# A nanobody against a DUF2158 domain-containing protein

The target is a DUF2158 domain-containing protein from Dyadobacter sp. CECT 9275, possibly a single domain of it, and the binder is a 121-residue nanobody. Every structure here, like every gain, loss or lack of change in binding, is computed rather than measured.

Target sequence: MKVPNTFPRNYSNPEWCPIQIYRKGDTIVLKLNKYHVPLSPGAGNAMESEDHPILGKVILHFHPIANVVFVSLFGEVIRFNEDTCLN

Starting nanobody: QVQLQESGGGLEQPGGSLRLSCATSGVLKNILEEGWYRQAPGKQRELVATFLLGGETAYADFVEGRFTISRDNAKNTVYLQMNGLRPEDTAVYYCHALEFIYRGPRLVQYWGQGTQVTVSS

This is the structural model for those sequences.
């Protein structure tokens, strides 16, 4: 599993609400708008949730070298790019 | 049933070139990533080069402009052109694809069996 080791991390997509990935204790959590969705290791290099009453099952995949994350929401997969300060 | 098959590995001299090919049999939908990983003895498997959803490419820093990933959509084949080979490039090179499966939903990884690249020291 290739999960970042520094948190929180913020990601955006122009057509969706931004997301934040953060750690609460030993648990990785996806924040989307008002929703906070706990994630656990899934198949391969993915993190996944239990079925959320509103969002359904959420799958999250961190790219190993690009600053992007793929997130499943409502049966679609959305690419989010990491928000980073310019150097 | 989707299978990935690598070819083109072999033995080269430092500074030499190889072109790896990865042919895909079957149909992949909703591909998030496809490209190449490598694993040297005693090391973890590491990404070399990849296409991302949307067509953007990404390369590991160690590539240093020496390798180029490309794709022939008509042949369902992804290539890795490897130039300026060094002894530290010696590894098994794996073709990789990441597919999103709508039903479930779930992510599925596909791996080839690997092709050995050896660069003499």
């Amino acid at each position: 599993m290739k999960v970042p080791n520094t948190f929180p991390r913020n990601y955006s997509n122009p057509e969706w609400c931004p997301i934040q990935i953060y750690r609460k204790g030993d648990t990785i959590v996806l924040k989307l708008n008002k929703y906070h969705v706990p994630l656990s290791p899934g198949a391969g290099n993915a993190m996944e949730s239990e079925d959320h009453p509103i969002l359904g099952k959420v799958i999250l995949h961190f790219h190993p070298i690009a600053n992007v994350v793929f997130v499943s929401l409502f049966g679609e997969v959305i690419r989010f790019n990491e928000d980073t300060c310019l150097n | 049933q989707v299978q990935l098959q690598e070819s083109g590995g072999g033995l080269e001299q430092p500074g030499g070139s190889l072109r790896l090919s990865c042919a895909t049999s079957g149909v992949l939908k909703n591909i998030l990533e496809e490209g190449w990983y490598r694993q040297a003895p005693g090391k973890q498997r590491e990404l070399v080069a990849t296409f991302l959803l949307g067509g953007e490419t990404a390369y590991a820093d160690f590539v240093e402009g020496r390798f180029t990933i490309s794709r022939d959509n008509a042949k369902n084949t992804v290539y890795l052109q490897m130039n300026g080979l060094r002894p530290e490039d010696t590894a098994v090179y794996y073709c990789h694809a990441l597919e999103f499966i709508y039903r479930g939903p779930r992510l599925v990884q596909y791996w080839g069996q690997g092709t050995q690249v050896t660069v003499s020291s």

Residues are numbered sequentially along each chain, without an antibody numbering scheme. The starting design lies across several target strands and their adjoining loops. CDR1 reaches the target's His61, His63, Phe70 and Val77, while CDR2 meets its His63, Ile65, Phe70 and Arg79. CDR3 spans the target's Lys57, Ile59, His61, Ser72, Gly75 and Val77, and framework Leu47 rests against the target's Pro64 and Ile65. Each mutant is made from, and compared with, the best design so far.

## 1. Gln109Asn

Gln109, in CDR3, only grazes the target's Gly44 and Asn45. The binder is modified through Gln109Asn, and its predicted affinity holds steady. The shorter amide makes no lasting contact, but there was probably little to lose. The starting design stays.

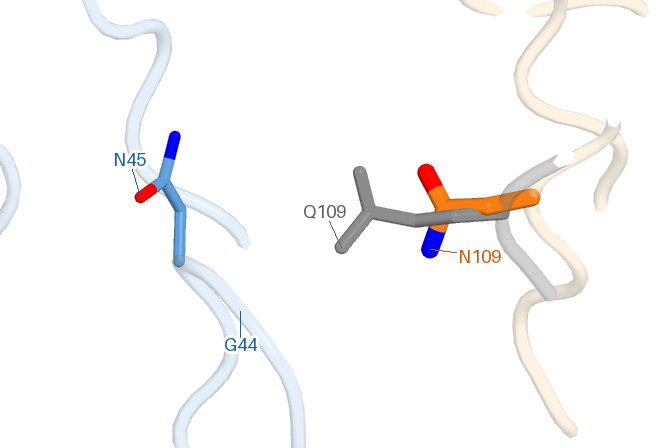
Gln109Asn beside the target's Gly44 and Asn45, with the old side chain gray, the new one orange and target residues blue. Each close-up shows one of several predicted models, with close polar atoms joined by dashes; the discussion ignores those that don't recur across predictions.

## 2. Leu32Phe

Leu32, in CDR1, lies against the target's Phe70 and Val77. For predicted binding, Leu32Phe is harmful. The mutant cannot be placed reliably on the target, perhaps because a rigid ring is too bulky for this hydrophobic spot. Leucine stays.

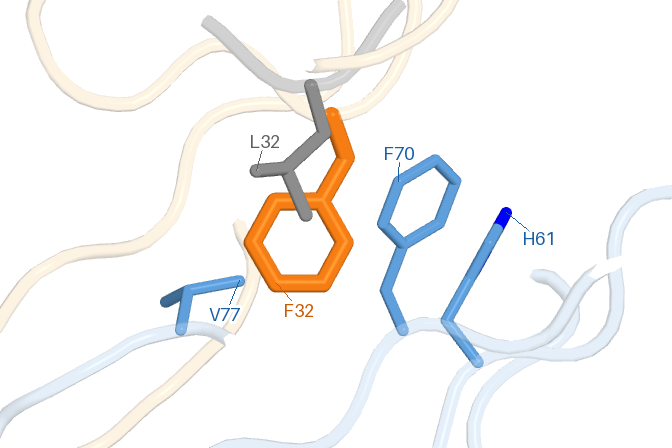
Leu32Phe with the target's His61, Phe70 and Val77.

## 3. Leu52Ala

Leu52, in CDR2, leans on the target's His63. In the Leu52Ala mutant, predicted recognition is poorer than in the best design so far. No dependable binding geometry emerges, which suggests that a methyl group is too small to cover the histidine ring. The mutation is dropped.

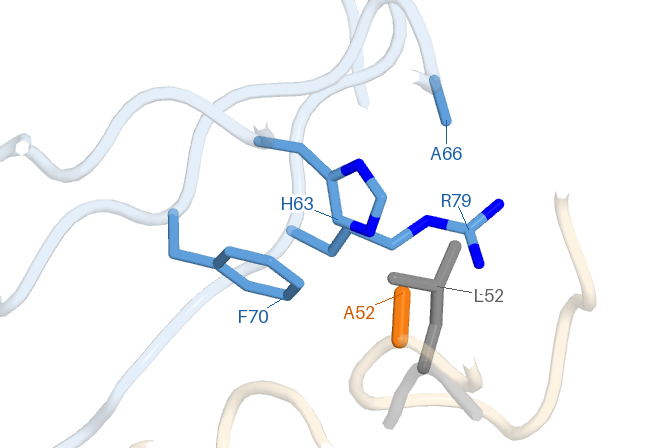
Leu52Ala with the target's His63, Ala66, Phe70 and Arg79.

## 4. Glu56Met

Glu56, in CDR2, forms a salt bridge with the target's Arg79. The model says Glu56Met leaves the interface about as strong as before. Methionine lies along the target's Val68 and Arg79, and binder Leu52 gains contact with target Phe70. Nonpolar packing apparently makes up for the lost charge pair. Glutamate is retained.

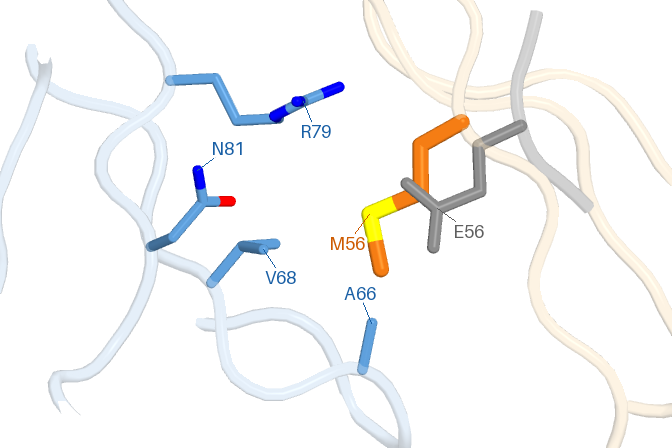
Glu56Met with the target's Ala66, Val68, Arg79 and Asn81.

## 5. Leu52Ile

Leu52, the CDR2 residue against the target's His63, is exchanged for its isomer. Leu52Ile favors predicted binding. Isoleucine touches both His63 and Phe70 of the target, and binder Thr50 now meets that histidine too. Branching nearer the backbone seems to put the same nonpolar bulk where it fits better. This becomes the best design so far.

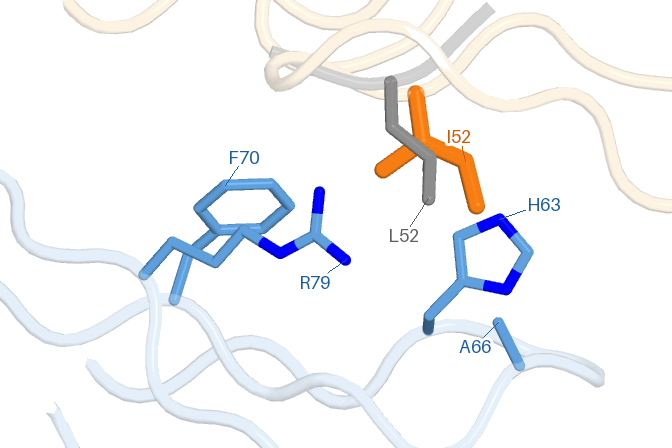
Leu52Ile with the target's His63, Ala66, Phe70 and Arg79.

## 6. Leu53Arg

Leu53, in CDR2, rests on the target's Phe70 and hydrogen-bonds through its backbone to the target's Arg79. The change is Leu53Arg, and the computed outcome is an improvement. Arginine keeps both interactions, as its long aliphatic stem can stand in for leucine, but the unchanged contacts do not explain the gain. Arg53 is carried forward.

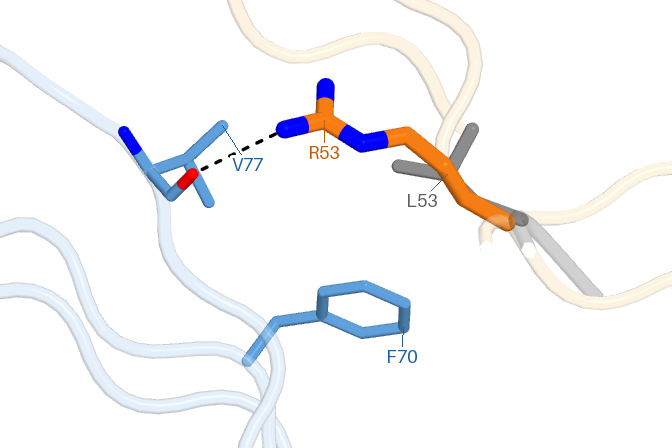
Leu53Arg with the target's Phe70 and Val77.

## 7. Leu32Tyr, Glu33Thr and Phe100Glu

In CDR1, Leu32 touches the target's Phe70 and Val77, while Glu33 hydrogen-bonds to target His61 and lies against His63. Phe100, in CDR3, covers the target's Ser72 and Val77. With Leu32Tyr, Glu33Thr and Phe100Glu, predicted affinity falls steeply, and the binder's placement becomes uncertain. A ring at 32 and a charge against the target's valine are both plausible causes, though their effects cannot be separated. None of the mutations is kept.

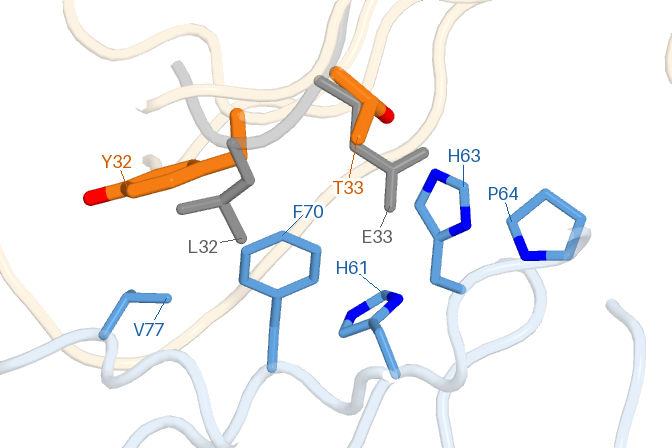
Glu33Thr and Leu32Tyr with the target's His61, His63, Pro64, Phe70 and Val77.

## 8. Thr50Ile

Thr50, in CDR2, sits against the target's His63. Thr50Ile is detrimental to modelled binding. Isoleucine only brushes that histidine, and although binder Glu33 gains a hydrogen bond to it, Leu47 loses contact with target Pro64. The larger side chain may shift the binder against this loop. Threonine stays.

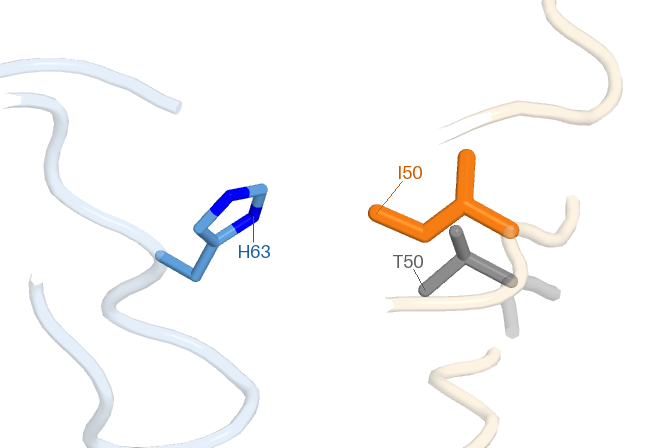
Thr50Ile with the target's His63.

## 9. Asn30Asp

Asn30, in CDR1, has no persistent contact with the target. In the Asn30Asp mutant, predicted recognition is about equal to that of the best design so far. Aspartate is just as unengaged, so its charge presumably finds nothing nearby to attract or repel. Asparagine is retained.

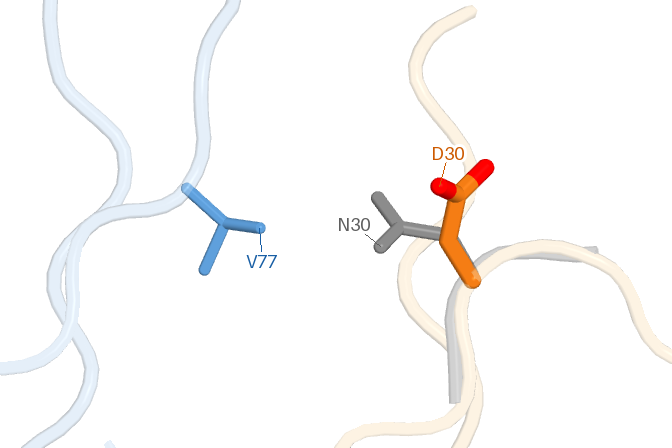
Asn30Asp with the target's Val77.

## 10. Leu32Phe

Leu32 still touches the target's Phe70 and Val77, now in a binder carrying Ile52 and Arg53. The model says Leu32Phe greatly weakens the interface. Again no reliable complex emerges, so the CDR2 changes do not appear to have made room for a ring. Leucine stays.

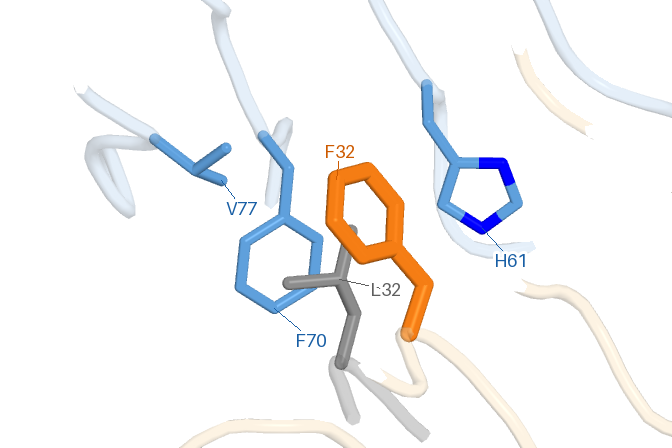
Leu32Phe with the target's His61, Phe70 and Val77.

## 11. Tyr102Lys and Pro105Ile

In CDR3, Tyr102 lies on the target's Gly75, and Pro105 on the target's Lys57 and Ile59. Together, Tyr102Lys and Pro105Ile favor predicted binding. Lys102 forms a salt bridge with target Glu76, which binder Phe100 now also touches. Ile105 keeps the proline's contacts, reaches target Gly75 and makes a backbone hydrogen bond to target Lys57, possibly through the amide hydrogen that proline lacks. Either mutation could account for the gain, and both are carried forward.

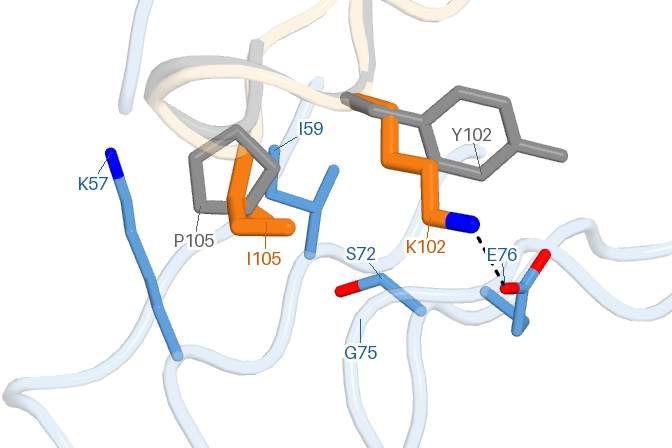
Pro105Ile and Tyr102Lys with the target's Lys57, Ile59, Ser72, Gly75 and Glu76.

## 12. Glu33Val

Glu33 hydrogen-bonds to the target's His61 and lies against its His63. The change is Glu33Val, and the computed outcome is essentially no difference. Valine only skims the target's His63 and Phe70, but binder Ala58 gains contact with target Ile65, and Leu107 and Gln109 with target Gly44. The hydrogen bond seems dispensable, perhaps offset by these adjustments. Glutamate is retained.

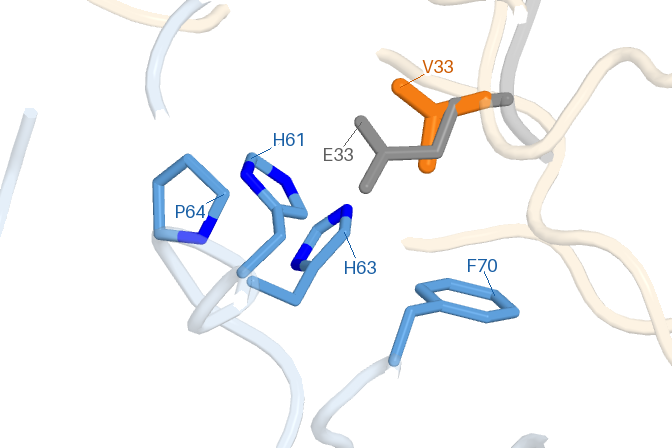
Glu33Val with the target's His61, His63, Pro64 and Phe70.

## 13. Phe100Ile

Phe100 now covers the target's Ser72, Glu76 and Val77. When the binder is modified through Phe100Ile, its predicted affinity drops sharply. The mutant finds no well-defined position on the target. Hydrophobicity alone seems insufficient here, and the reach and flat face of a ring probably matter. Phenylalanine stays.

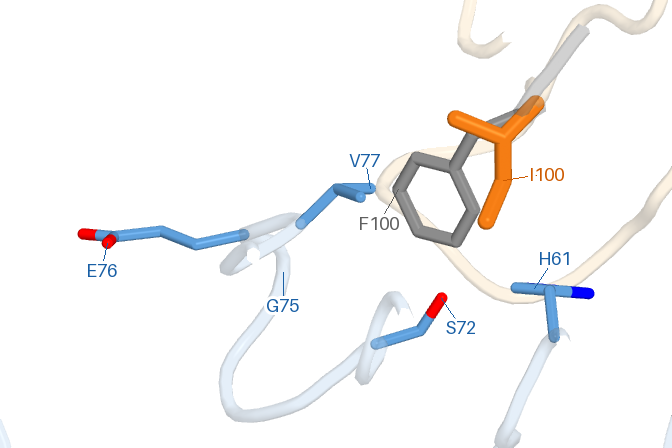
Phe100Ile with the target's His61, Ser72, Gly75, Glu76 and Val77.

## 14. Leu32Ile and Leu107Tyr

Leu32 touches the target's Phe70 and Val77, and Leu107, in CDR3, its Ile59 and His61. For predicted binding, Leu32Ile with Leu107Tyr is very harmful. Both new residues keep the old partners, and binder Glu33 trades packing against target His63 for a hydrogen bond. However, binder Ile105 loses its backbone bond to target Lys57 and its contact with Gly75. The altered shapes may displace CDR3, though neither mutation can be singled out. Both are dropped.

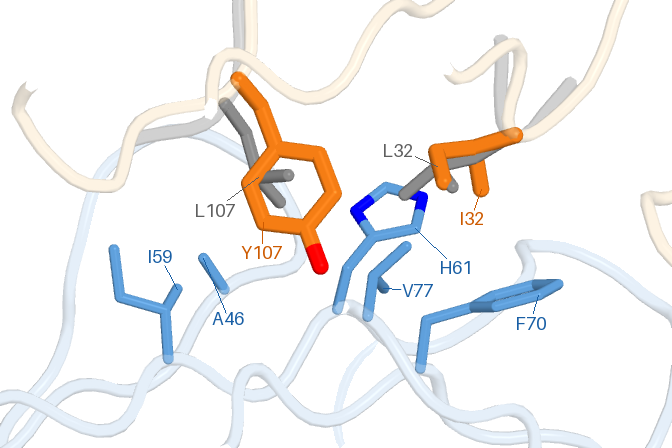
Leu107Tyr and Leu32Ile with the target's Ala46, Ile59, His61, Phe70 and Val77.

## 15. Gln109His

By this stage, Gln109 hydrogen-bonds to the backbone of the target's Gly44. In the Gln109His mutant, predicted recognition is improved over the best design so far. Histidine keeps the bond and also settles against the glycine, whose lack of a side chain likely lets a flat ring come close. His109 is carried forward.

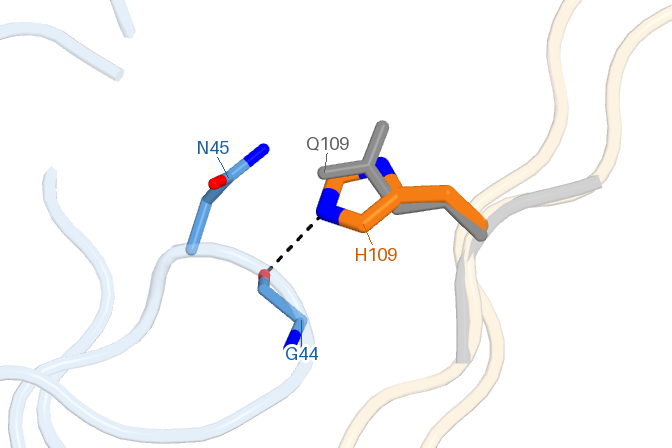
Gln109His with the target's Gly44 and Asn45.

## 16. Asn30Ile, Glu56Asp and Phe100Tyr

Asn30 makes no lasting contact, Glu56 pairs with the target's Arg79, and Phe100 covers the target's Ser72, Glu76 and Val77. The model says Asn30Ile, Glu56Asp and Phe100Tyr together strengthen the interface. Ile30 grazes target Val77, and Asp56 preserves the salt bridge. Tyr100 lies on the target's Ile59, Ser72 and Val77 and hydrogen-bonds to the backbone of its Gly75. Adding a hydroxyl while keeping the ring is an appealing explanation, but no mutant isolates it. All three are carried forward.

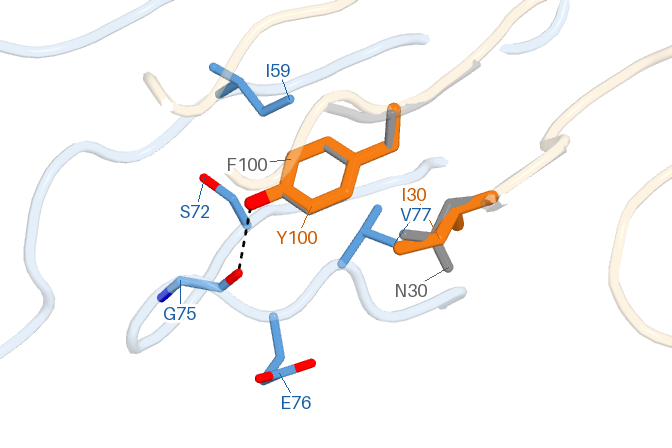
Phe100Tyr and Asn30Ile with the target's Ile59, Ser72, Gly75, Glu76 and Val77.

## 17. Tyr100Arg

Tyr100 rests on the target's Ile59, Ser72 and Val77 and bonds to its Gly75 backbone. Tyr100Arg strongly disfavors predicted binding, leaving no trustworthy model of the complex. Although target Glu76 is nearby, a flexible, charged side chain is probably a poor substitute for a ring on this largely nonpolar patch. Tyrosine stays.

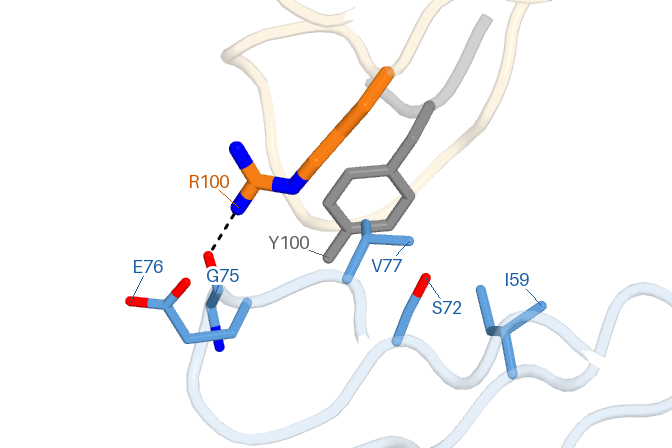
Tyr100Arg with the target's Ile59, Ser72, Gly75, Glu76 and Val77.

## 18. Leu32Phe, Arg53Tyr and Leu107Lys

Leu32 touches the target's Phe70 and Val77. Arg53 shares that phenylalanine and makes a backbone bond to target Arg79, while Leu107 meets the target's Ala46, Ile59 and His61. The changes are Leu32Phe, Arg53Tyr and Leu107Lys, and the computed outcome is a large decline, with no convincing placement. Leu32Phe, already unfavorable alone, may be enough to explain this, although a lysine in the nonpolar site at 107 could contribute. None is kept.

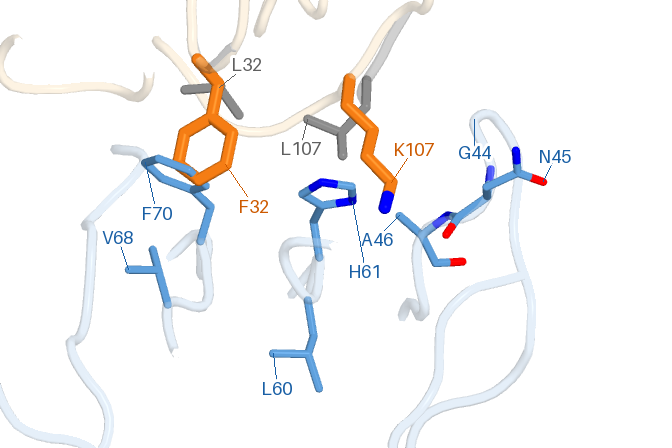
Leu107Lys and Leu32Phe, with the mutant laid onto the earlier design's pose, near the target's Gly44, Ala46, His61 and Phe70.

## The resulting design

The overall best is mutant 16, which carries Asn30Ile, Leu52Ile, Leu53Arg, Glu56Asp, Phe100Tyr, Tyr102Lys, Pro105Ile and Gln109His. It is predicted to bind far better than the starting design, and its interface is modelled with confidence.

Final nanobody: QVQLQESGGGLEQPGGSLRLSCATSGVLKIILEEGWYRQAPGKQRELVATFIRGGDTAYADFVEGRFTISRDNAKNTVYLQMNGLRPEDTAVYYCHALEYIKRGIRLVHYWGQGTQVTVSS

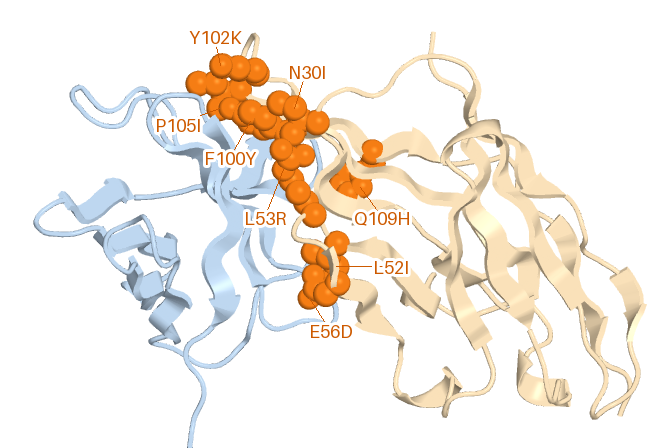
The whole final complex, with the target pale blue, the binder pale orange and side chains that differ from the start as orange spheres.

## What the target wants

The predictions favor closely fitted cover of the target's Ile59, His61, His63, Phe70 and Val77. On the binder, that means leucine at 32, isoleucine at 52 and an aromatic ring at 100, where the best design has tyrosine. Threonine at 50 and arginine at 53 suit the CDR2 side. Leucines at 47, 98 and 107 complete the packing, though none is tested alone.

Around this core, the predictions favor histidine at binder position 109 against target Gly44, and the pair of Lys102 and Ile105, which engage target Glu76 and Lys57. Binder positions 30, 33 and 56 appear more tolerant, even where a hydrogen bond or salt bridge is given up.

They argue against phenylalanine at 32, alanine at 52, isoleucine at 50, and isoleucine or arginine at 100. Replacing Leu107 is suspect, but only on the evidence of combined mutations. At the center of this interface, side-chain shape appears to matter as much as hydrophobicity.